User: The target is a bacterial universal stress protein.

Target sequence: MFKRILVATDGSKNAENAVDHAAEIARMADAEEVVILHVCTACTADLDPDEQNLETANRIVGESGKSLTESGLSVRTLVETGYPPESVGNAIIDISRDNDIDLIVLGSRGLTEFKGMMLGSVSSKVVHAADCPVMVVKEQG

Starting nanobody, numbered sequentially along the chain: EVQLVESGGGLVQAGESLRLSCAASGSISTFTSLGWYRQPPGKQREGVAAIYRFAPITYAESVKGRFAISKANAKNTVYLQMNSLRPEDTAVYYCKVQINADLYWGQGTQVTVSS

Predicted complex (target, then binder):
């Protein structure tokens, strides 16, 4: 039974599909919480004092969070900063442990990965190293 | 909510060093980021240095090699060691922490570097 589900999003269409699937599983399992996580790889740029990159990251998680909350789910949004991009998988794993996550949901590929890849670098790392079940949501087609 | 208290500001002569401290009311080991910003007289606030949980420490180009950011988790304190100070470093220095999507700022400490 999945009580706390984490879905990782980078704002891509694959991530939106992953969020949708996480929401459906959360409803079926009567999950206590859905955590929507974005790891912002641009948030270290220029030590931005007006925080434009953080505002963009907040919008990514906030839009999904609002939609799921309006559908009746208990949702929490998280933003982390990670760099270089290779650290994103490690961040997802560490955050899932910190929050007692018992299901991780993510897309098969991120924004920068090509369609012929079976798994992107982030999803491959998470599948390999996670302490709980991982659901990889493939592009429909 | 996190409370931040900066200390260590003051008046120094060019070429001298100063160490700023920022004490946090919560555990800093899991914060998304910890950083120092500054506002020079009559100018916009600018970033100085930041520690990230999942990224390397980042410095503004103007302070690289002179300033060092660090933290002591046991004391819930972040530091800024400022060496080889210049009059251009004169500013109010602010501590900032990020916890998830939320930002918390200190009230600032004045640093004045005389020529």
């Amino acid at each position: 039974m999945f009580k706390r589900i984490l879905v990782a999003t980078d704002g891509s269409k694959n991530a939106e599909n992953a969020v949708d699937h996480a929401a459906e599983i959360a409803r079926m399992a009567d999950a206590e919480e859905v955590v929507i996580l974005h790891v912002c790889t641009a948030c270290t740029a220029d030590l931005d004092p007006d925080e434009q990159n953080l505002e963009t990251a907040n919008r990514i998680v906030g839009e999904s969070g609002k939609s799921l909350t309006e559908s009746g789910l208990s949702v929490r949004t998280l933003v982390e900063t990670g760099y270089p991009p290779e650290s994103v998988g490690n961040a997802i794993i560490d955050i899932s442990r910190d929050n007692d996550i018992d299901l991780i949901v993510l897309g098969s590929r991120g924004l920068t990965e090509f369609k012929g890849m079976m798994l992107g670098s982030v999803s491959s790392k998470v599948v390999h190293a996670a302490d709980c079940p991982v659901m990889v949501v493939k592009e429909q087609g | 909510e996190v409370q931040l208290v900066e200390s260590g500001g003051g008046l120094v002569q060019a070429g001298e060093s100063l160490r700023l401290s920022c004490a946090a009311s919560g555990s800093i080991s899991t914060f998304t980021s910890l950083g120092w910003y500054r506002q020079p007289p009559g100018k916009q606030r600018e970033g100085v240095a930041a520690i990230y949980r999942f990224a390397p420490i980042t410095y503004a180009e103007s302070v690289k090699g002179r300033f060092a950011i660090s933290k002591a988790n046991a004391k819930n304190t972040v530091y800024l060691q400022m060496n080889s100070l210049r009059p251009e470093d004169t500013a109010v220095y602010y501590c900032k922490v990020q916890i998830n999507a939320d930002l918390y700022w200190g009230q600032g400490t004045q640093v004045t570097v005389s020529s």

Advisor: All structures and outcomes here come from computed comparisons of modelled interfaces, not from measurements.

User: Would the nanobody bind better or worse after R53E in CDR2?

Advisor: Far worse, by prediction. R53 forms a salt bridge with target D98, and the mutant has no reliable docking position. Glutamate probably turns that attraction into repulsion. The starting sequence remains the working design.

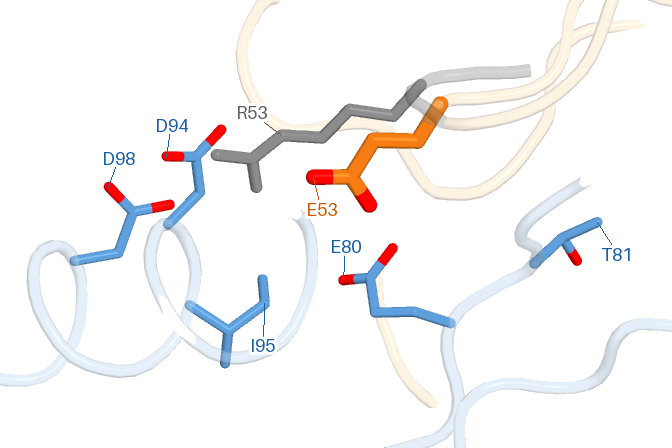
R53E near target E80 and D98, with the old side chain gray, the new one orange and target residues blue. Throughout, dashed lines are the polar contacts of just the one model drawn; a bond that most other predictions lack is treated as absent in the text.

User: Does R53Y make it a better binder?

Advisor: No, it is predicted to be no different. Tyrosine lies against target D98 and hydrogen-bonds to it, which may compensate for the lost salt bridge. Positive charge seems optional here. R53 stays.

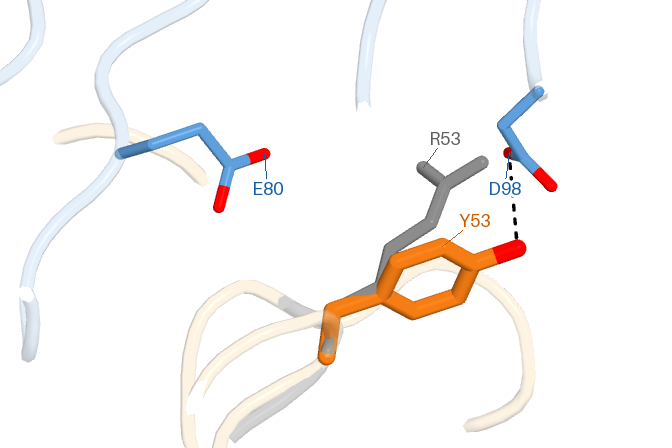
R53Y with target E80 and D98.

User: Hypothetically, would A55T in CDR2 make binding worse or better?

Advisor: Better, in the model. Threonine rests against target Y83, as alanine does, but its neighbours adjust: binder Y52 trades target T44 for G82, and binder F54 trades target E80 for the Y83 contact. Framework Y37 also gains a hydrogen bond to the target's L47 backbone. The benefit may lie in this resettling. A55T joins the working design.

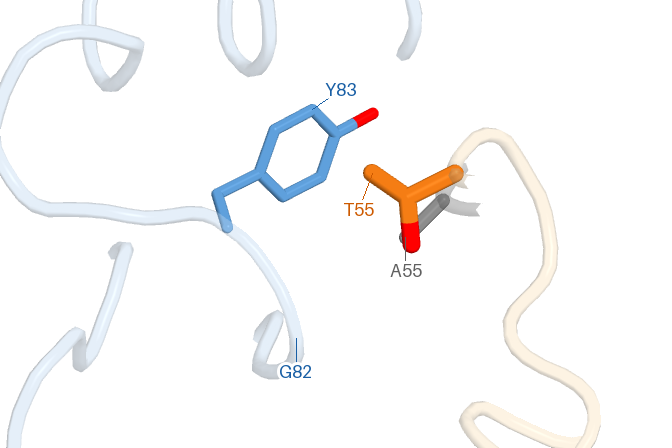
A55T with target G82 and Y83.

User: Would binding be better or worse with T32D, Y52F and A101Y together?

Advisor: Much worse, the prediction suggests. In the working design, T32 in CDR1 touches target E80, Y52 meets target G82, and A101 in CDR3 nestles against target L54, N58 and V79. The mutant finds no dependable fit. Aspartate could repel E80, or tyrosine could overfill alanine's space, but the effects cannot be separated. None is kept.

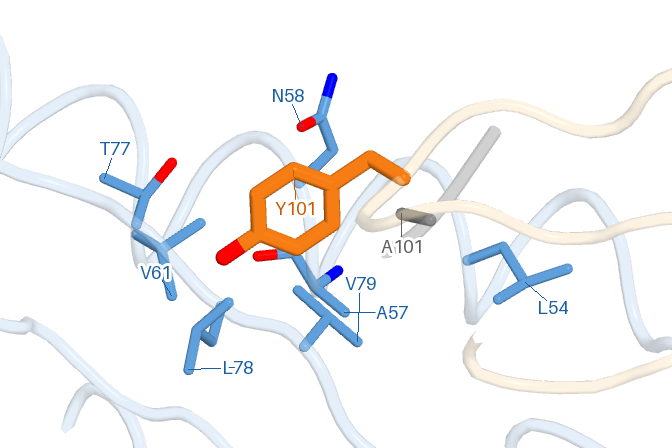
A101Y with target L54, N58 and V79.

User: Do Q98V and N100L in CDR3 improve it?

Advisor: No, predicted binding is far worse, with no clear placement. Binder Q98 hydrogen-bonds to target T81, and N100 to the backbone of target T77 and V79. Hydrophobic side chains cannot make such bonds, so this target strand may need polar partners. Both mutations are dropped.

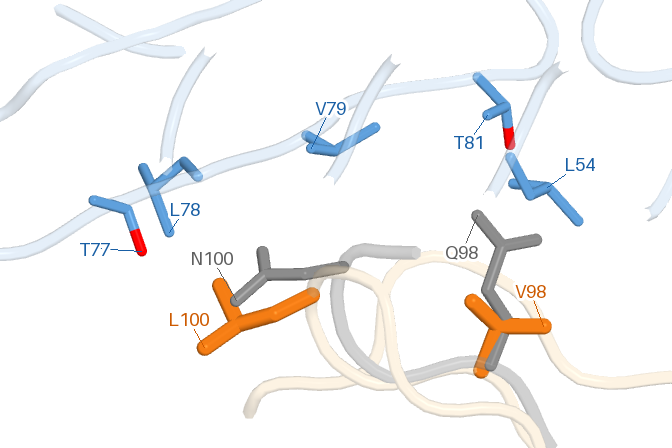
Q98V and N100L with target T77, V79 and T81.

User: Would A50I in CDR2 hurt or help?

Advisor: It is expected to hurt badly. A50 only grazes target L47, yet with isoleucine the complex cannot be modelled with confidence. A larger, branched side chain may crowd the target loop or the binder's own residues. Alanine stays.

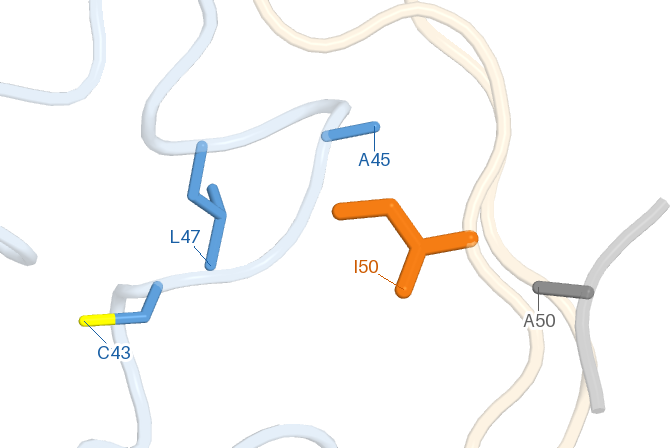
A50I with target C43, A45 and L47.

User: Is it better or worse after T32V and D102N?

Advisor: Neither, predicted binding is similar. Valine has nearly threonine's shape and still touches target E80. In CDR3, D102 just brushes target N58, and asparagine has no lasting contact. The working design is unchanged.

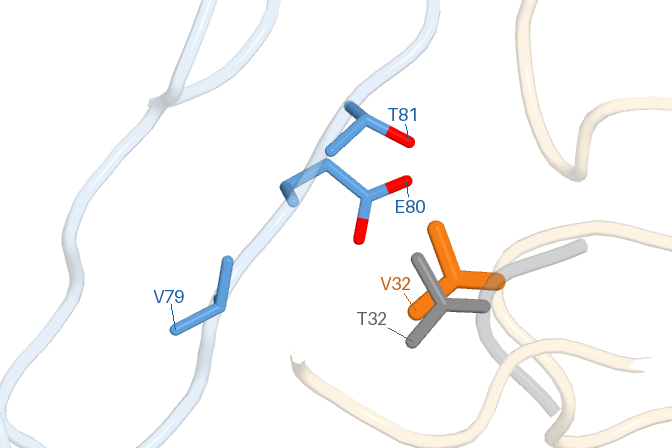
T32V with target V79, E80 and T81.

User: Does T58L in CDR2 make a better binder?

Advisor: No, a worse one, according to the model. Threonine touches target L47, while leucine also reaches A45 and D46. However, binder F54, T55 and L103 lose contact with target D98, Y83 and P49, respectively. The extra hydrophobic bulk seems to gain ground on one loop at a cost elsewhere. T58 stays.

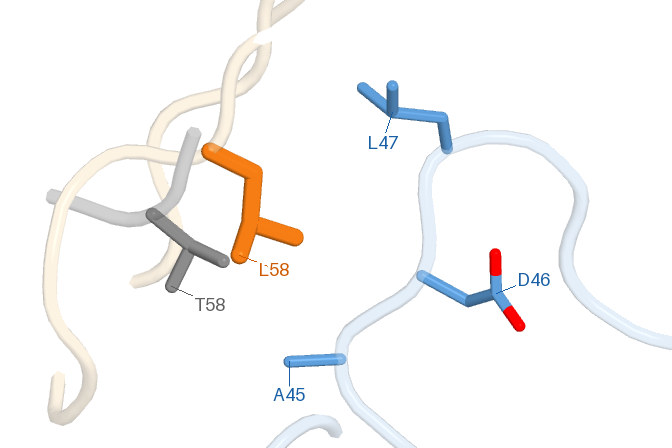
T58L with target A45, D46 and L47.

User: Would T32V alone make it worse or better?

Advisor: Neither, as computed. Valine keeps the contact with target E80, so threonine's hydroxyl appears dispensable. Binder N100 no longer leans on target V79, at no evident cost. The mutant is not adopted.

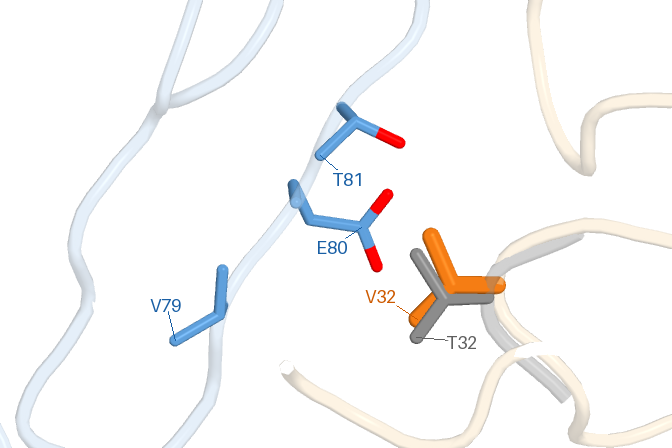
T32V alone, with target V79, E80 and T81.

User: Would it bind better or worse with Y52P, F54L and N100H?

Advisor: Far worse in the prediction, and the nanobody shifts position. F54 spans target Y83, D94, I95 and D98, whereas leucine keeps only Y83. Proline meets target A45 instead of G82. Histidine bonds to target E80 and T81, giving up asparagine's bonds to the T77 and V79 backbone. Lost aromatic coverage may matter, but no single cause is isolated. All are discarded.

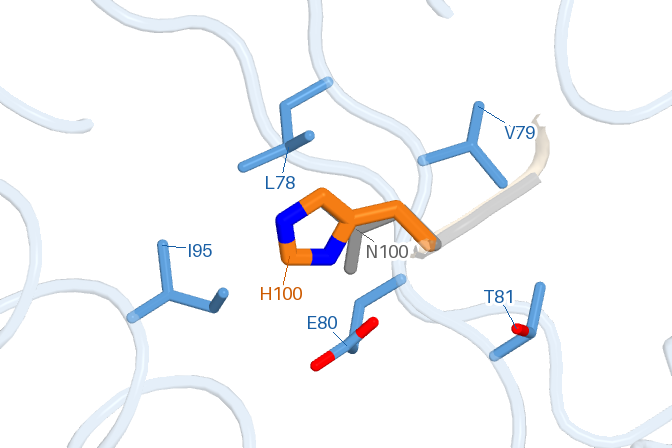
N100H with target L78, V79, E80 and T81.

User: Do R53Y, N100R and A101W make it better?

Advisor: No, the model rates it much worse and cannot place it reliably. R53, which pairs with target E80 in this working design, tolerated tyrosine earlier. That points toward CDR3, where arginine could disrupt the bonds to the target strand and tryptophan could collide with target L54, N58 or V79. Nothing carries forward.

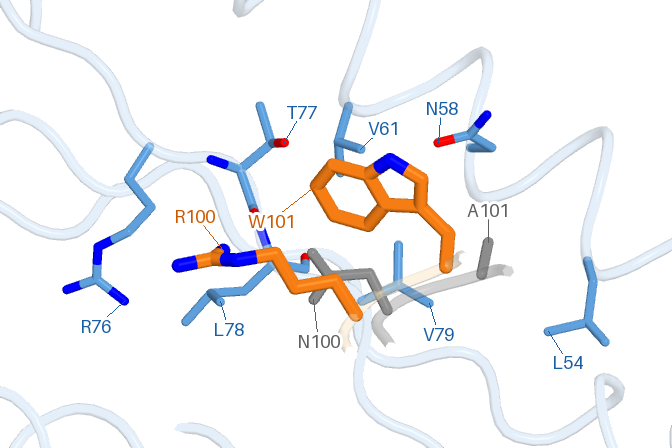
N100R and A101W with target L54, N58, T77 and V79.

User: Hypothetically, are A50W, F54N and A101Q harmful or helpful?

Advisor: Very harmful together, by prediction, leaving no credible arrangement. They enlarge the alanines beside target L47 and V79 and replace the ring against target Y83 and I95 with a small polar group. The A50I result makes tryptophan suspect, though each could contribute. The working design stands.

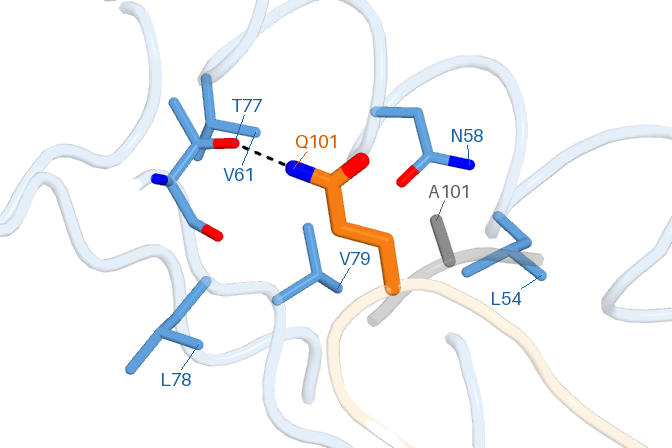
A101Q with target L54, N58 and V79.

User: Would binding be better or worse after T32V and S33G in CDR1?

Advisor: Better, the model says. Valine now touches target T81 as well as E80, while position 33 has no persistent contact before or after. Binder F54 regains target E80 and a backbone-to-backbone hydrogen bond with Y83, and R53 leaves E80 for target D98. Since T32V alone is neutral, glycine seems to make the difference, alone or with valine, perhaps by letting the loop relax. Both enter the working design.

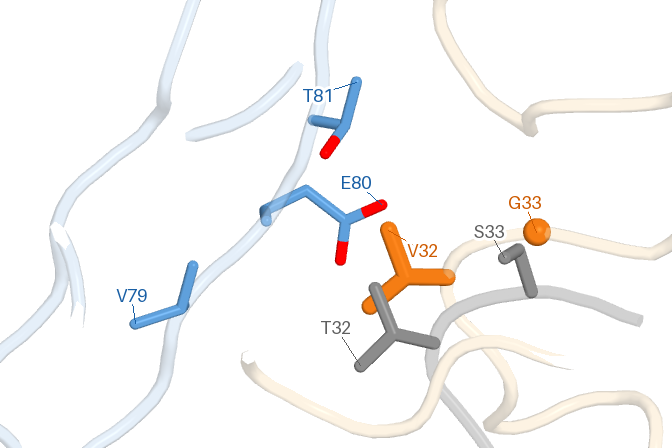
T32V and S33G with target V79, E80 and T81.

User: Do V32Y and A101Y make a better binder?

Advisor: No, a far worse one in the model, without a trustworthy fit. V32 sits against target E80 and T81, and A101 against target L54, N58 and V79. Either spot may be too cramped for a ring. Both are set aside.

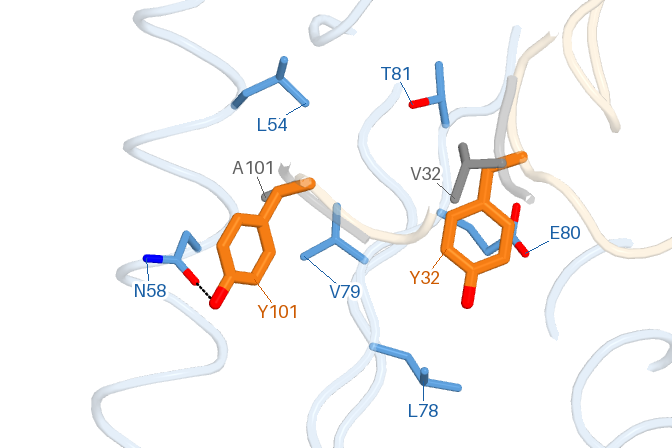
V32Y and A101Y with target L54, N58, E80 and T81.

User: Would R53H, T55N and K96H make it worse or better?

Advisor: Much worse, as predicted. H53 hydrogen-bonds to target E80, replacing the D98 salt bridge. Position 55 moves its hydrogen bond from the target's Y83 backbone to that of G82, and position 96 in CDR3 still touches target P49. Binder F54 loses target E80, A91 and its backbone bond to Y83, so the combination may unseat it. None is retained.

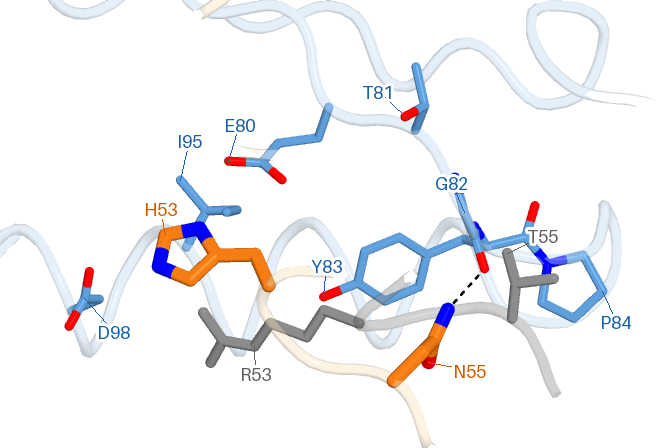
R53H and T55N with target E80, G82, Y83 and D98.

User: Is it better or worse with just D102N?

Advisor: Neither, it should be similar in the model. Neither side chain holds a steady contact with the target, which may be why removing the charge matters little. D102 stays.

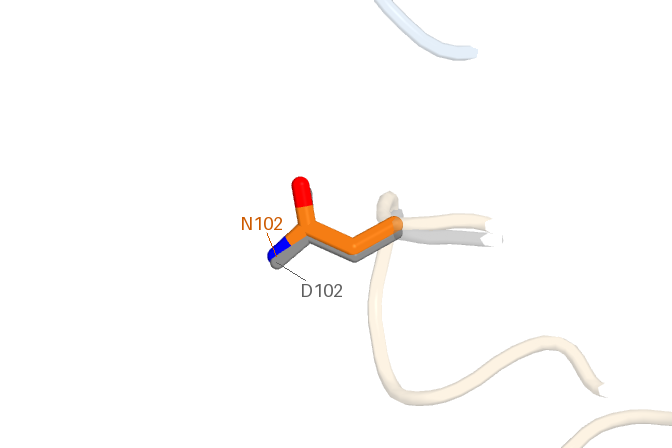
D102N, with no target residue close enough to draw.

User: Do F54I, K96N and L103Y improve binding?

Advisor: No, the computed result is far worse, with no convincing complex. F54 lies against target E80, A91, D94 and I95. In CDR3, K96 touches target P49, and L103 touches P49 and L54. Isoleucine may cover the helix less well than a flat ring, but the other mutations could equally be responsible. All are dropped.

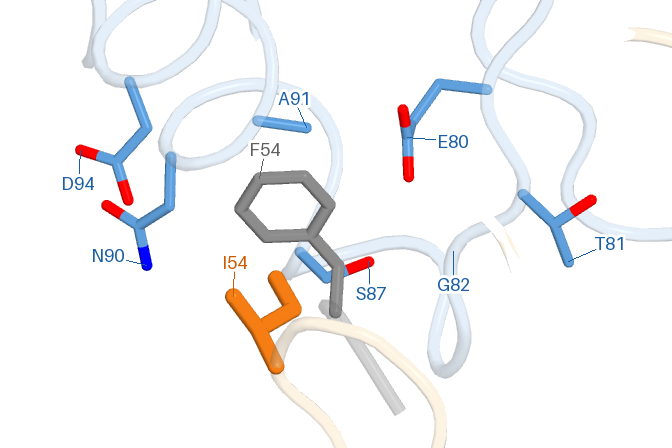
F54I with target E80, S87, A91 and D94.

User: Would L34V, T55A and T58D make it worse or better?

Advisor: Better, by prediction. Position 34 in CDR1 has no stable target contact either way. Alanine returns at 55, resting on target Y83 in place of threonine's hydrogen bond to its backbone. D58 touches target L47 as threonine does, and binder Y52 loses target T44. These contacts don't explain the gain, and no one mutation can be credited. All enter the working design.

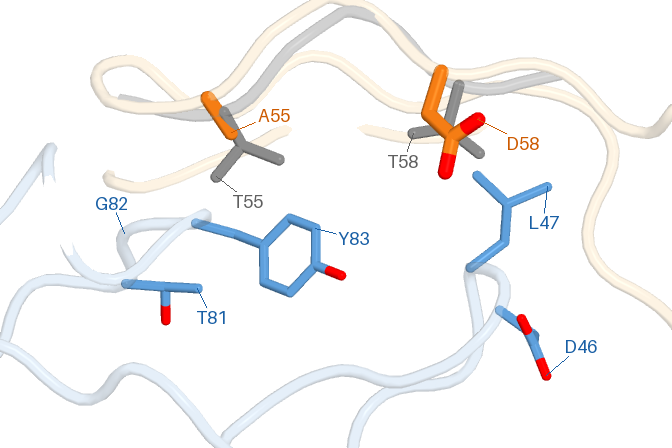
T55A and T58D with target D46, L47 and Y83.

User: Which design comes out best overall?

Advisor: This last mutant, which differs from the start by T32V, S33G, L34V and T58D. It is predicted to bind far better than the start, with a confidently modelled interface.

Its sequence: EVQLVESGGGLVQAGESLRLSCAASGSISTFVGVGWYRQPPGKQREGVAAIYRFAPIDYAESVKGRFAISKANAKNTVYLQMNSLRPEDTAVYYCKVQINADLYWGQGTQVTVSS

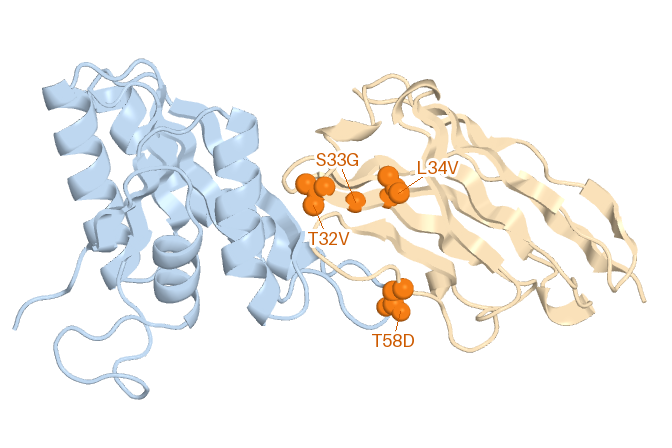
The final complex, with the target pale blue, the binder pale orange and side chains that differ from the start as orange spheres.

User: What does this target want from a binder?

Advisor: In CDR2, the predictions favor phenylalanine at 54 against target A91, D94 and I95, and arginine at 53 paired with target D98, with tyrosine a workable substitute. Binder Y52 and a small residue at 55 meet target T81 and Y83.

In CDR3, they favor polar Q98 and N100 bonding to the target's T81 and V79 backbone, respectively, with small A101 and hydrophobic L103 against target L54. Binder Y37 covers target L47 and P49, and CDR1 fares best with compact V32, G33 and V34. Position 102 accepts aspartate or asparagine.

They disfavor glutamate at binder position 53, extra bulk at 50, and leucine at 58, where threonine or aspartate serves. Replacing F54 or N100, or enlarging A101, also looks risky, though that evidence comes only from combined mutations.